Scientist: A binder has to cover the greasy parts of a protein surface while accommodating the charges and backbone groups among them. Here that surface, a patchwork of loops, helices and strands, belongs to stage III sporulation protein AH from Bacillales.

The target sequence, possibly one domain of the protein, is: MLETYEKDVIGEDYRSLIEIASKKCDKFAFVKRKDMMADEKLAMKYFNEFVKDIKNSLIEMKEQSEWEVNKLLEATAYVCYYELNEQTKNFLQTKSNSLFGWIGSLPEDLILYSGDKVWLACNSHESYFFVNKELDNYEDLMKLLKNA

The starting minibinder, 69 residues long, is: GKNPFGSLEALKARRLRQIAQDVRDIIAHAEKIDSLIRNGEEPSFEDFNELHMAIGYFIYDVKKYLRLL

This is the structural model for those sequences.
């Protein structure tokens, strides 16, 4: 059962969310929209520099028109999948100050996986995310999200 | 208020809020580039790319909004 939230998670609440995720999730993804790049070669150069410290945790980068929170009509994006581990946890906690902050100069739409199931998926541009309420042992996440 | 019907009105409102944010983003990025140029400084690729992305999101969101009418 998916529950939708429209309030950003910011600062220490965001870092706590990533900390909770690191205990339950083993994979994450984010996206680079090809249709939003002023120049693909230069944009990808900057993106590769941005992710250089987590390169060894890359599982797969696929060119797709759809991911958990979006479906493009006339364009594709690079969906980049990474292992969630101590190094990539720290990367997620330091490169953005918020959940919706994954956009603009950052890759967009952070998605967190527990095995083959989505734990949390964010559409940064449209300012919403959903969580999988049916994943047991996420009580700390629910307490964090309910303090709004 | 009147009894609005369905999620369509909520969706339209959400699209308009997103368009308003896109406009603010365009203004902010354009002002940064204008300031750099006026001060004799060269904008970076990232400065141009961020404005380009803001414009792209605006175009995209307007298209999605217009398809609801």
């Amino acid at each position: 059962m998916l529950e939708t939230y429209e309030k950003d998670v910011i600062g220490e609440d965001y870092r706590s969310l990533i900390e909770i995720a690191s205990k339950k999730c083993d994979k994450f993804a984010f996206v680079k929209r090809k249709d939003m790049m002023a120049d693909e070669k230069l944009a990808m150069k900057y993106f590769n520099e941005f992710v250089k410290d987590i390169k060894n945790s890359l599982i797969e980068m696929k060119e797709q028109s759809e991911w958990e929170v979006n479906k493009l009509l006339e364009a594709t994006a690079y969906v980049c999948y990474y292992e969630l581990n101590e190094q990539t946890k720290n990367f997620l906690q330091t490169k953005s100050n918020s959940l919706f902050g994954w956009i603009g100069s950052l890759p967009e739409d952070l998605i967190l996986y527990s095995g083959d199931k989505v734990w949390l998926a964010c559409n940064s541009h449209e300012s919403y995310f959903f969580v999988n309420k049916e994943l047991d042992n996420y009580e700390d996440l629910m307490k964090l999200l309910k303090n709004a | 208020g009147k009894n609005p019907f369905g999620s369509l009105e909520a969706l339209k409102a959400r699209r308009l809020r997103q368009i308003a944010q896109d406009v603010r983003d365009i203004i902010a990025h354009a002002e940064k580039i204008d300031s750099l140029i006026r001060n004799g400084e060269e904008p970076s690729f990232e400065d141009f790319n961020e404005l380009h992305m803001a414009i792209g999101y605006f175009i995209y969101d307007v298209k999605k909004y217009l398809r609801l009418l």

Colleague: The structures and binding effects we discuss are all computed, not measured. Each variant adds one mutation to the working design, the best so far, and is compared with it.

Scientist: Binder Arg67, on helix 2, rests against target Leu73. What does Arg67Val do?

Colleague: Predicted affinity is about the same. Valine makes no lasting target contact, which suggests that the arginine's packing contributes little.

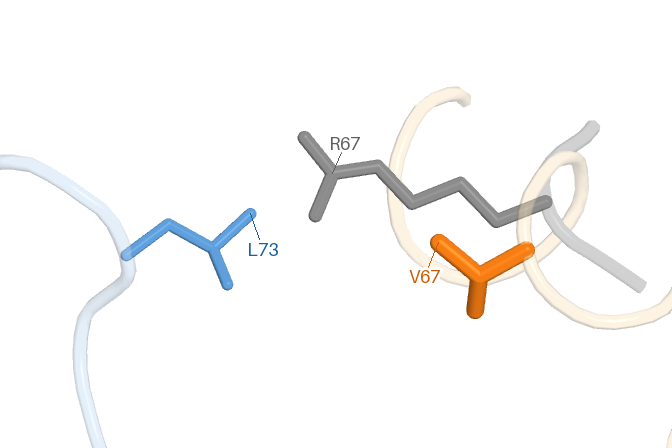
Arg67Val beside target Leu73, with the old side chain gray, the new one orange and the target blue. These views use one predicted model apiece and draw its polar contacts as dashes; some don't hold up in repeat predictions, and the text doesn't count them.

Scientist: And Arg67Ala, which cuts that same neighbor of Leu73 back to a methyl group?

Colleague: It also ranks level. Alanine loses the contact too, so side-chain size seems unimportant here. Arg67 stays.

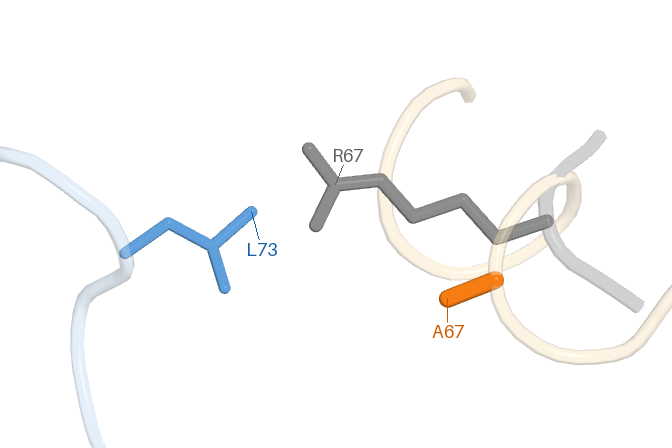
Arg67Ala beside target Leu73.

Scientist: Gly56, on the binder's helix 2, only grazes target Met36. What about Gly56Gln?

Colleague: That variant ranks higher and becomes the working design. Glutamine packs against Met36, probably filling space that glycine leaves empty, and it generally suits a helix better. Nearby, binder Asn49 gains a hydrogen bond to the Met36 backbone. Binder His52 trades its bond to that backbone for one to the backbone of target Asp35, and now packs against Met36.

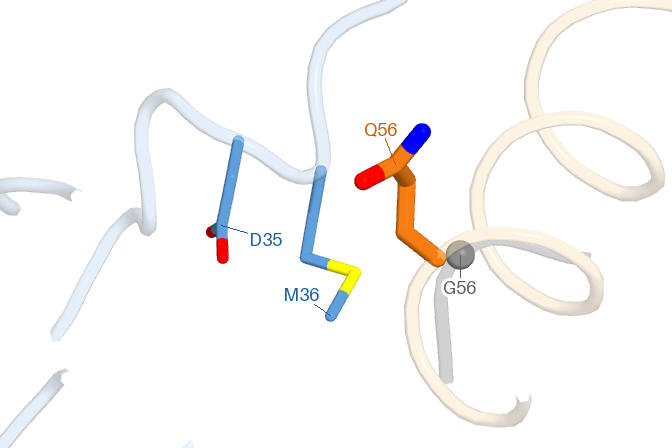
Gly56Gln with target Asp35 and Met36.

Scientist: Binder Met53 lies against target Met36 and Gly104. How does Met53Gln fare?

Colleague: The ranking hardly moves, so methionine remains. Glutamine keeps both contacts and adds a hydrogen bond to the Gly104 backbone, which may only repay the cost of taking its amide out of water.

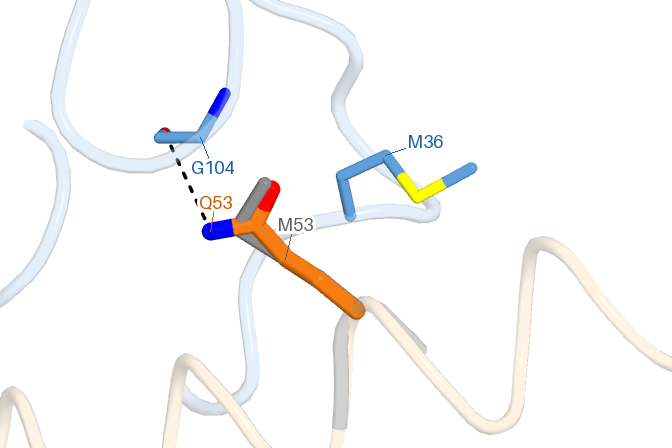
Met53Gln with target Met36 and Gly104.

Scientist: Gly1, at the binder's tip, has no stable target contact. What happens with Gly1Glu?

Colleague: Predicted affinity is essentially unchanged. Glutamate finds no partner either.

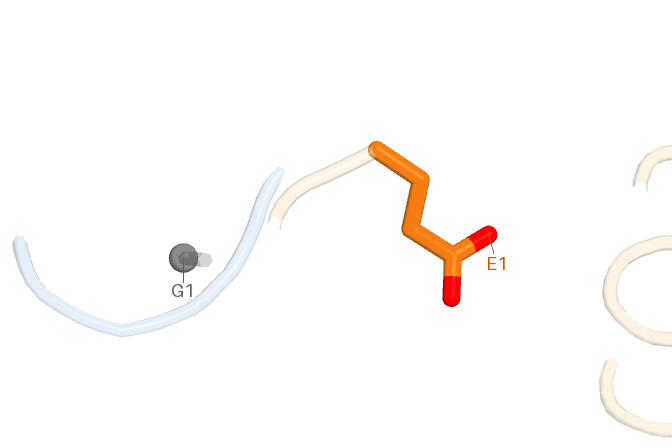
Gly1Glu, with the old binder overlaid on the new pose and no target residue close enough to draw.

Scientist: Binder Tyr57, on helix 2, nestles among target Met36, Ile103, Glu108 and His125, and hydrogen-bonds to Glu108. What about Tyr57Phe?

Colleague: The two rank about equally, and tyrosine stays. Phenylalanine keeps the packing without that hydrogen bond, while binder Gln18 gains one to the His125 backbone. The hydroxyl appears dispensable.

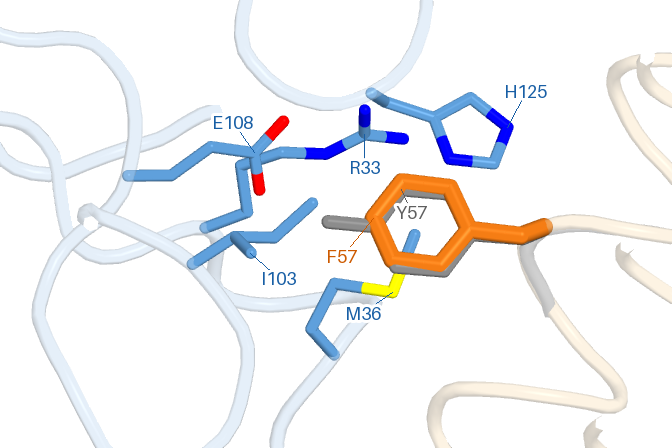
Tyr57Phe among target Arg33, Met36, Ile103, Glu108 and His125.

Scientist: Pro4, in the binder's opening loop, touches target Thr4 and Tyr128. How does Pro4Phe compare?

Colleague: It makes no appreciable difference to the ranking. Phenylalanine settles nowhere on the target, so the proline's contacts are probably minor.

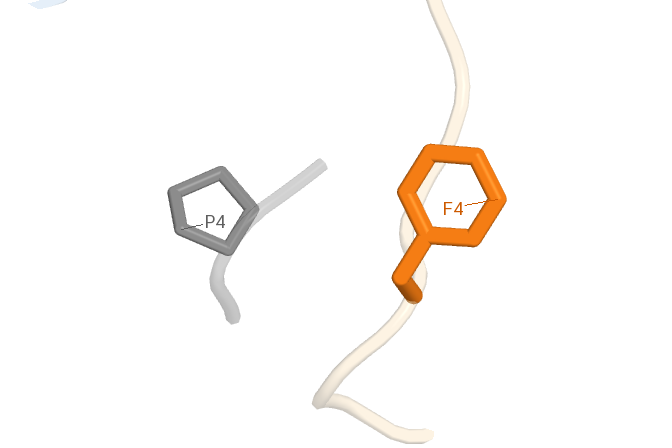
Pro4Phe, with the old binder overlaid on the new pose and no target residue close enough to draw.

Scientist: On helix 2, binder Lys64 forms a salt bridge with target Glu126. What follows from Lys64Thr?

Colleague: Predicted affinity holds steady. The bridge is gone, and threonine merely brushes target Leu73. Competition from water may leave this charge pair worth little.

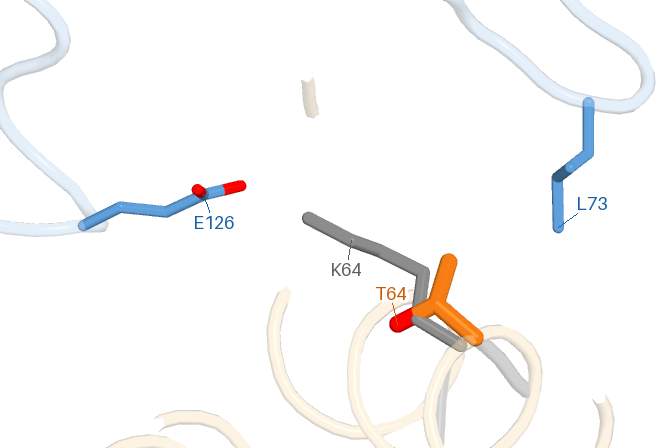
Lys64Thr with target Leu73 and Glu126.

Scientist: Back at binder Tyr57, with its ring against target Met36, Ile103, Glu108 and His125, what does Tyr57Pro do?

Colleague: It ranks far lower, and no reliable bound arrangement emerges. Proline removes the aromatic ring and tends to disrupt helices. Either could contribute.

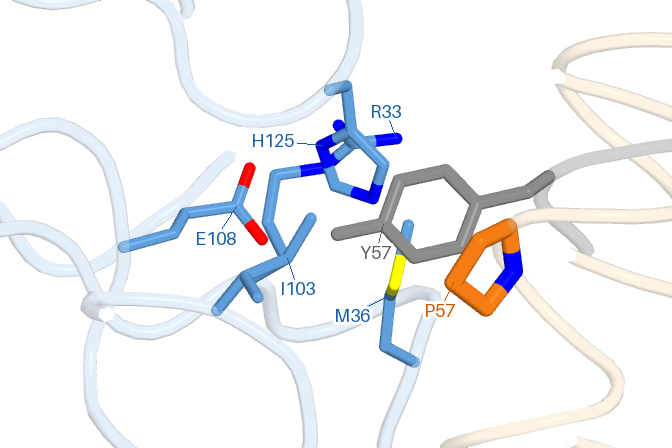
Tyr57Pro with target Arg33, Met36, Ile103, Glu108 and His125.

Scientist: Binder Lys63 leans on target Leu73 and pairs with target Glu74. What about Lys63Glu?

Colleague: Predicted affinity is lower, so lysine stays. Glutamate scarcely reaches Leu73 and loses the salt bridge, and repulsion from Glu74 is a plausible cause. Elsewhere, binder Tyr60 loses its packing against Leu73, and binder Asn49 and His52 lose their bonds to the backbones of target Met36 and Asp35, respectively.

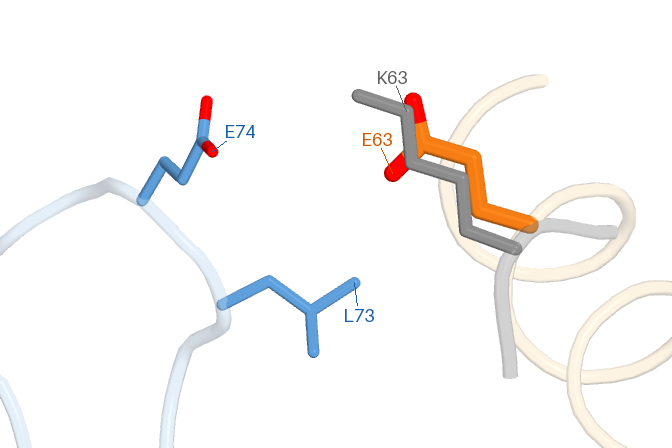
Lys63Glu with target Leu73 and Glu74.

Scientist: Phe45, early in the binder's helix 2, sits against Leu42, Ala43 and Tyr46 on a target helix. How does Phe45Leu do?

Colleague: This one ranks lower. Leucine reaches only Leu42, and binder Asn49 loses its bond to the target's Met36 backbone. The broader ring, which is retained, seems to cover this nonpolar patch better.

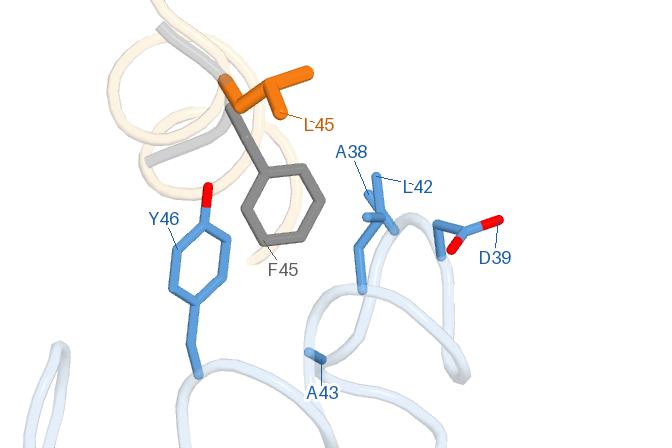
Phe45Leu with target Ala38, Asp39, Leu42, Ala43 and Tyr46.

Scientist: What about Pro4Ile, at the binder proline that meets target Thr4 and Tyr128?

Colleague: It ranks alongside the working design. Isoleucine touches target Glu6 instead, and binder Phe5 comes away from Tyr128. The loop can apparently rearrange at little cost.

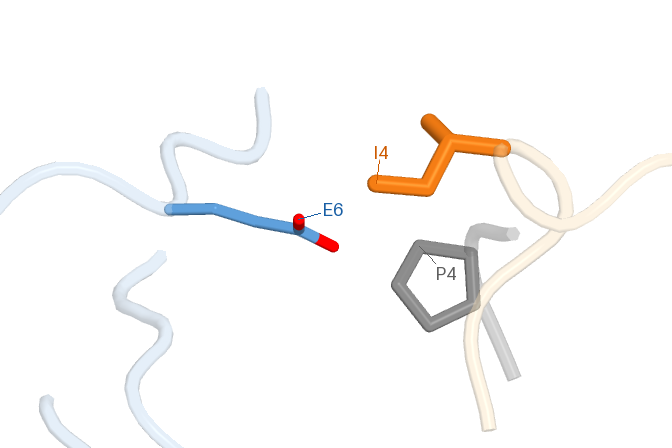
Pro4Ile near target Glu6, with the old binder overlaid on the new pose.

Scientist: Binder His52 packs along the target loop at Met36, Met37 and Ala38, and hydrogen-bonds to its backbone at Asp35 and Met37. What does His52Phe give?

Colleague: Much the same predicted affinity, so histidine remains. Phenylalanine keeps the packing but cannot make those bonds. Binder Gln56 picks up one to the Asp35 backbone, perhaps compensating. Binder Lys63 also loses its bridge to target Glu74, which suggests that bridge is not essential.

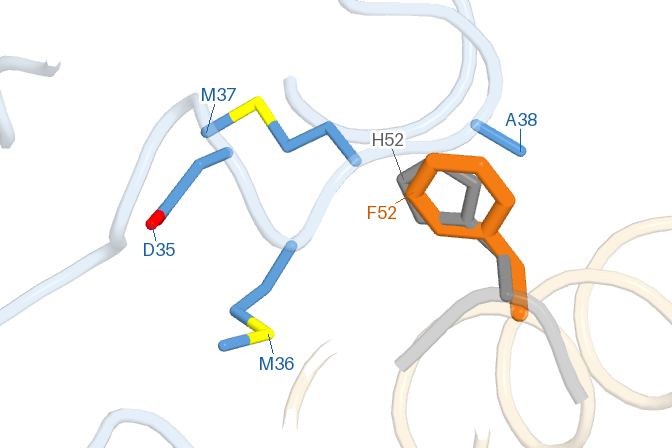
His52Phe along target Asp35, Met36, Met37 and Ala38.

Scientist: Lys2, in the binder's opening loop, has no regular partner on the target. And Lys2Thr?

Colleague: The rank is similar. Threonine is just as unengaged, consistent with a position outside the interface.

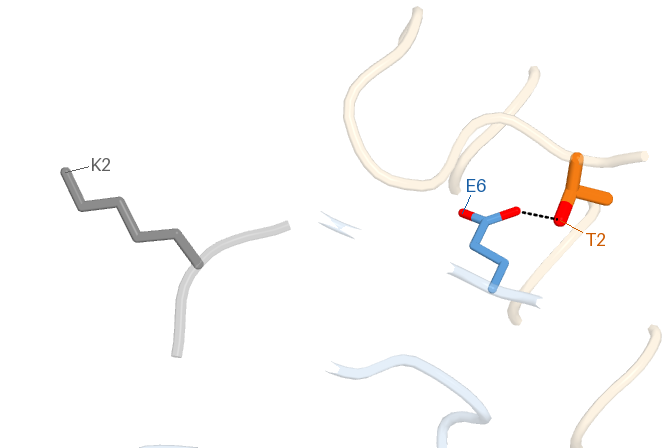
Lys2Thr and target Glu6, with the old binder overlaid on the new pose.

Scientist: Tyr57Gln puts an amide where the binder's ring meets target Met36, Ile103, Glu108 and His125. How does it compare?

Colleague: Predicted affinity is far lower, and the binder cannot be placed with confidence. Glutamine is comfortable in helices, so the missing ring is the likelier explanation.

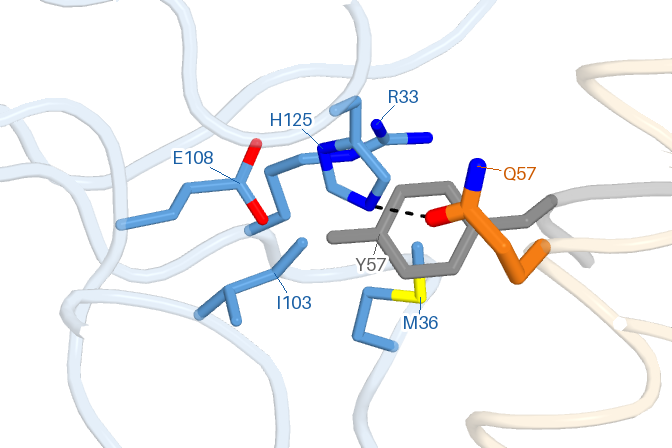
Tyr57Gln with target Arg33, Met36, Ile103, Glu108 and His125.

Scientist: And Tyr57Leu, which offers those same target residues a branched hydrocarbon?

Colleague: It too ranks far lower. Leucine keeps target Met36 and His125 but misses Ile103 and Glu108. Binder Gln18 gains a hydrogen bond to target Glu126, while binder Asn49 loses its bond to the Met36 backbone. Of the replacements tried, only phenylalanine matches tyrosine, so the site seems to need an aromatic ring's reach and flat shape.

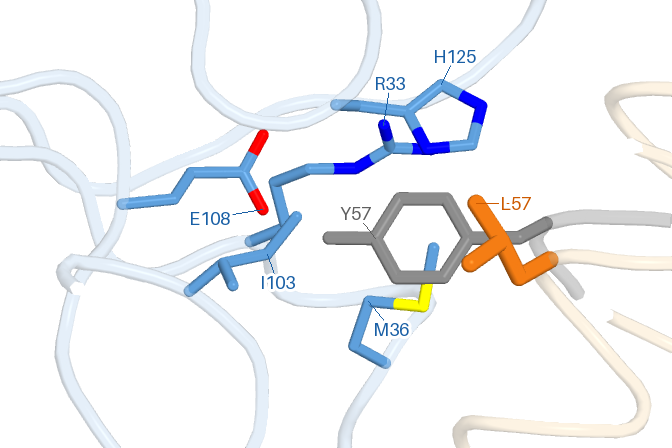
Tyr57Leu among target Arg33, Met36, Ile103, Glu108 and His125.

Scientist: Binder Glu50, on helix 2, makes no persistent target contact. What does Glu50Leu do?

Colleague: Predicted affinity is higher, and leucine joins Gln56 in the working design. It lies against target Gly104, where the lack of a side chain probably lets a nonpolar group cover the loop's backbone. Binder Tyr60 and Lys63 lose their packing against target Leu73, and Lys63 its bridge to target Glu74, evidently without cancelling the benefit.

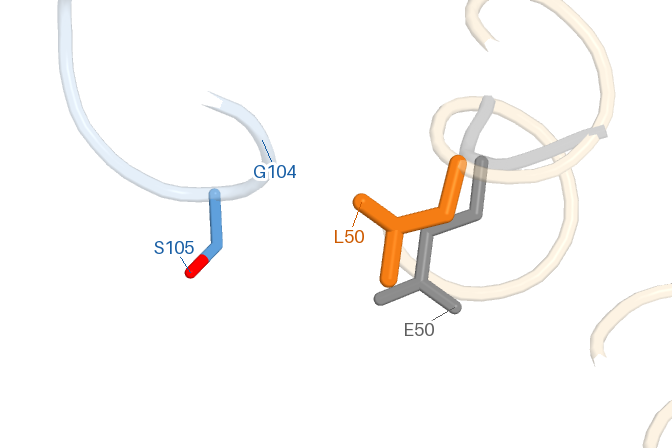
Glu50Leu with target Gly104 and Ser105.

Scientist: Binder Tyr60 now only skims target Asn70 and Glu126. What about Tyr60Glu?

Colleague: It ranks higher and is carried forward. Glutamate forms a salt bridge with target Arg33. That attraction presumably outweighs both the nearby negative charge of target Asp35 and the loss of packing between binder Asp61 and target His125.

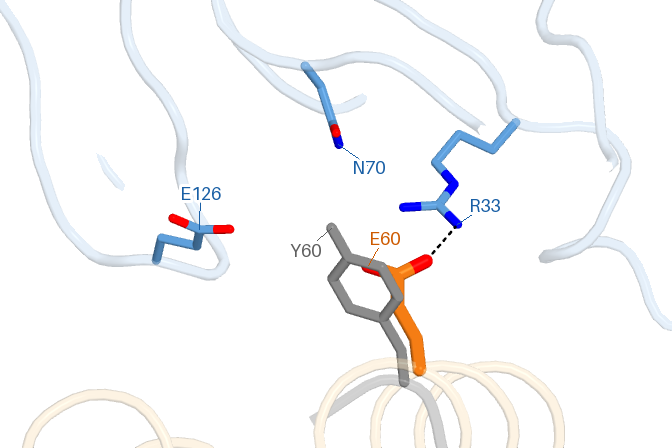
Tyr60Glu with target Arg33, Asn70 and Glu126.

Scientist: Which design ranks highest overall?

Colleague: The one combining Gly56Gln, Glu50Leu and Tyr60Glu. It ranks far higher than the start, and its interface is predicted with confidence.

Its sequence is: GKNPFGSLEALKARRLRQIAQDVRDIIAHAEKIDSLIRNGEEPSFEDFNLLHMAIQYFIEDVKKYLRLL

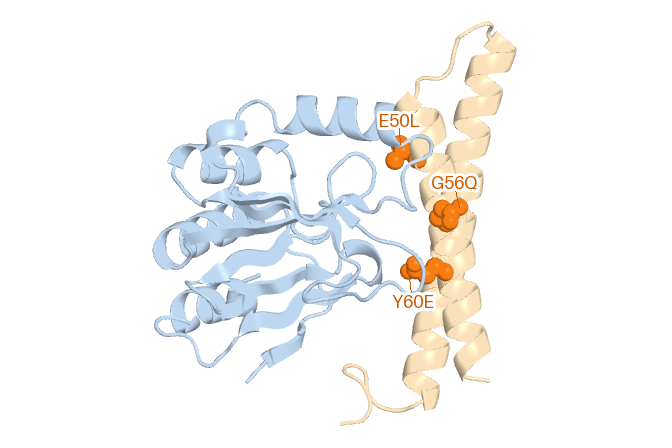
The final complex, with the target pale blue, the binder pale orange and side chains that differ from the start as orange spheres.

Scientist: So what does this target want from a binder?

Colleague: The predictions favor an interface carried mainly by helix 2. It has an aromatic ring at binder position 57, among target Met36, Ile103, Glu108 and His125, and phenylalanine at 45 against the target's nonpolar helix patch. They also favor glutamine at 56 against target Met36, leucine at 50 over target Gly104, and glutamate at 60 facing target Arg33.

Binder positions 52 and 53 tolerate the replacements that preserve their packing, while the mutations at 1, 2, 4, 64 and 67 matter little. Helix 1 supplies salt bridges from Arg14 and Arg15 to target Glu6 and Glu126, though no variant tests their worth. The predictions argue against glutamate at binder position 63, shrinking 45 to leucine and, above all, giving up the aromatic ring at 57.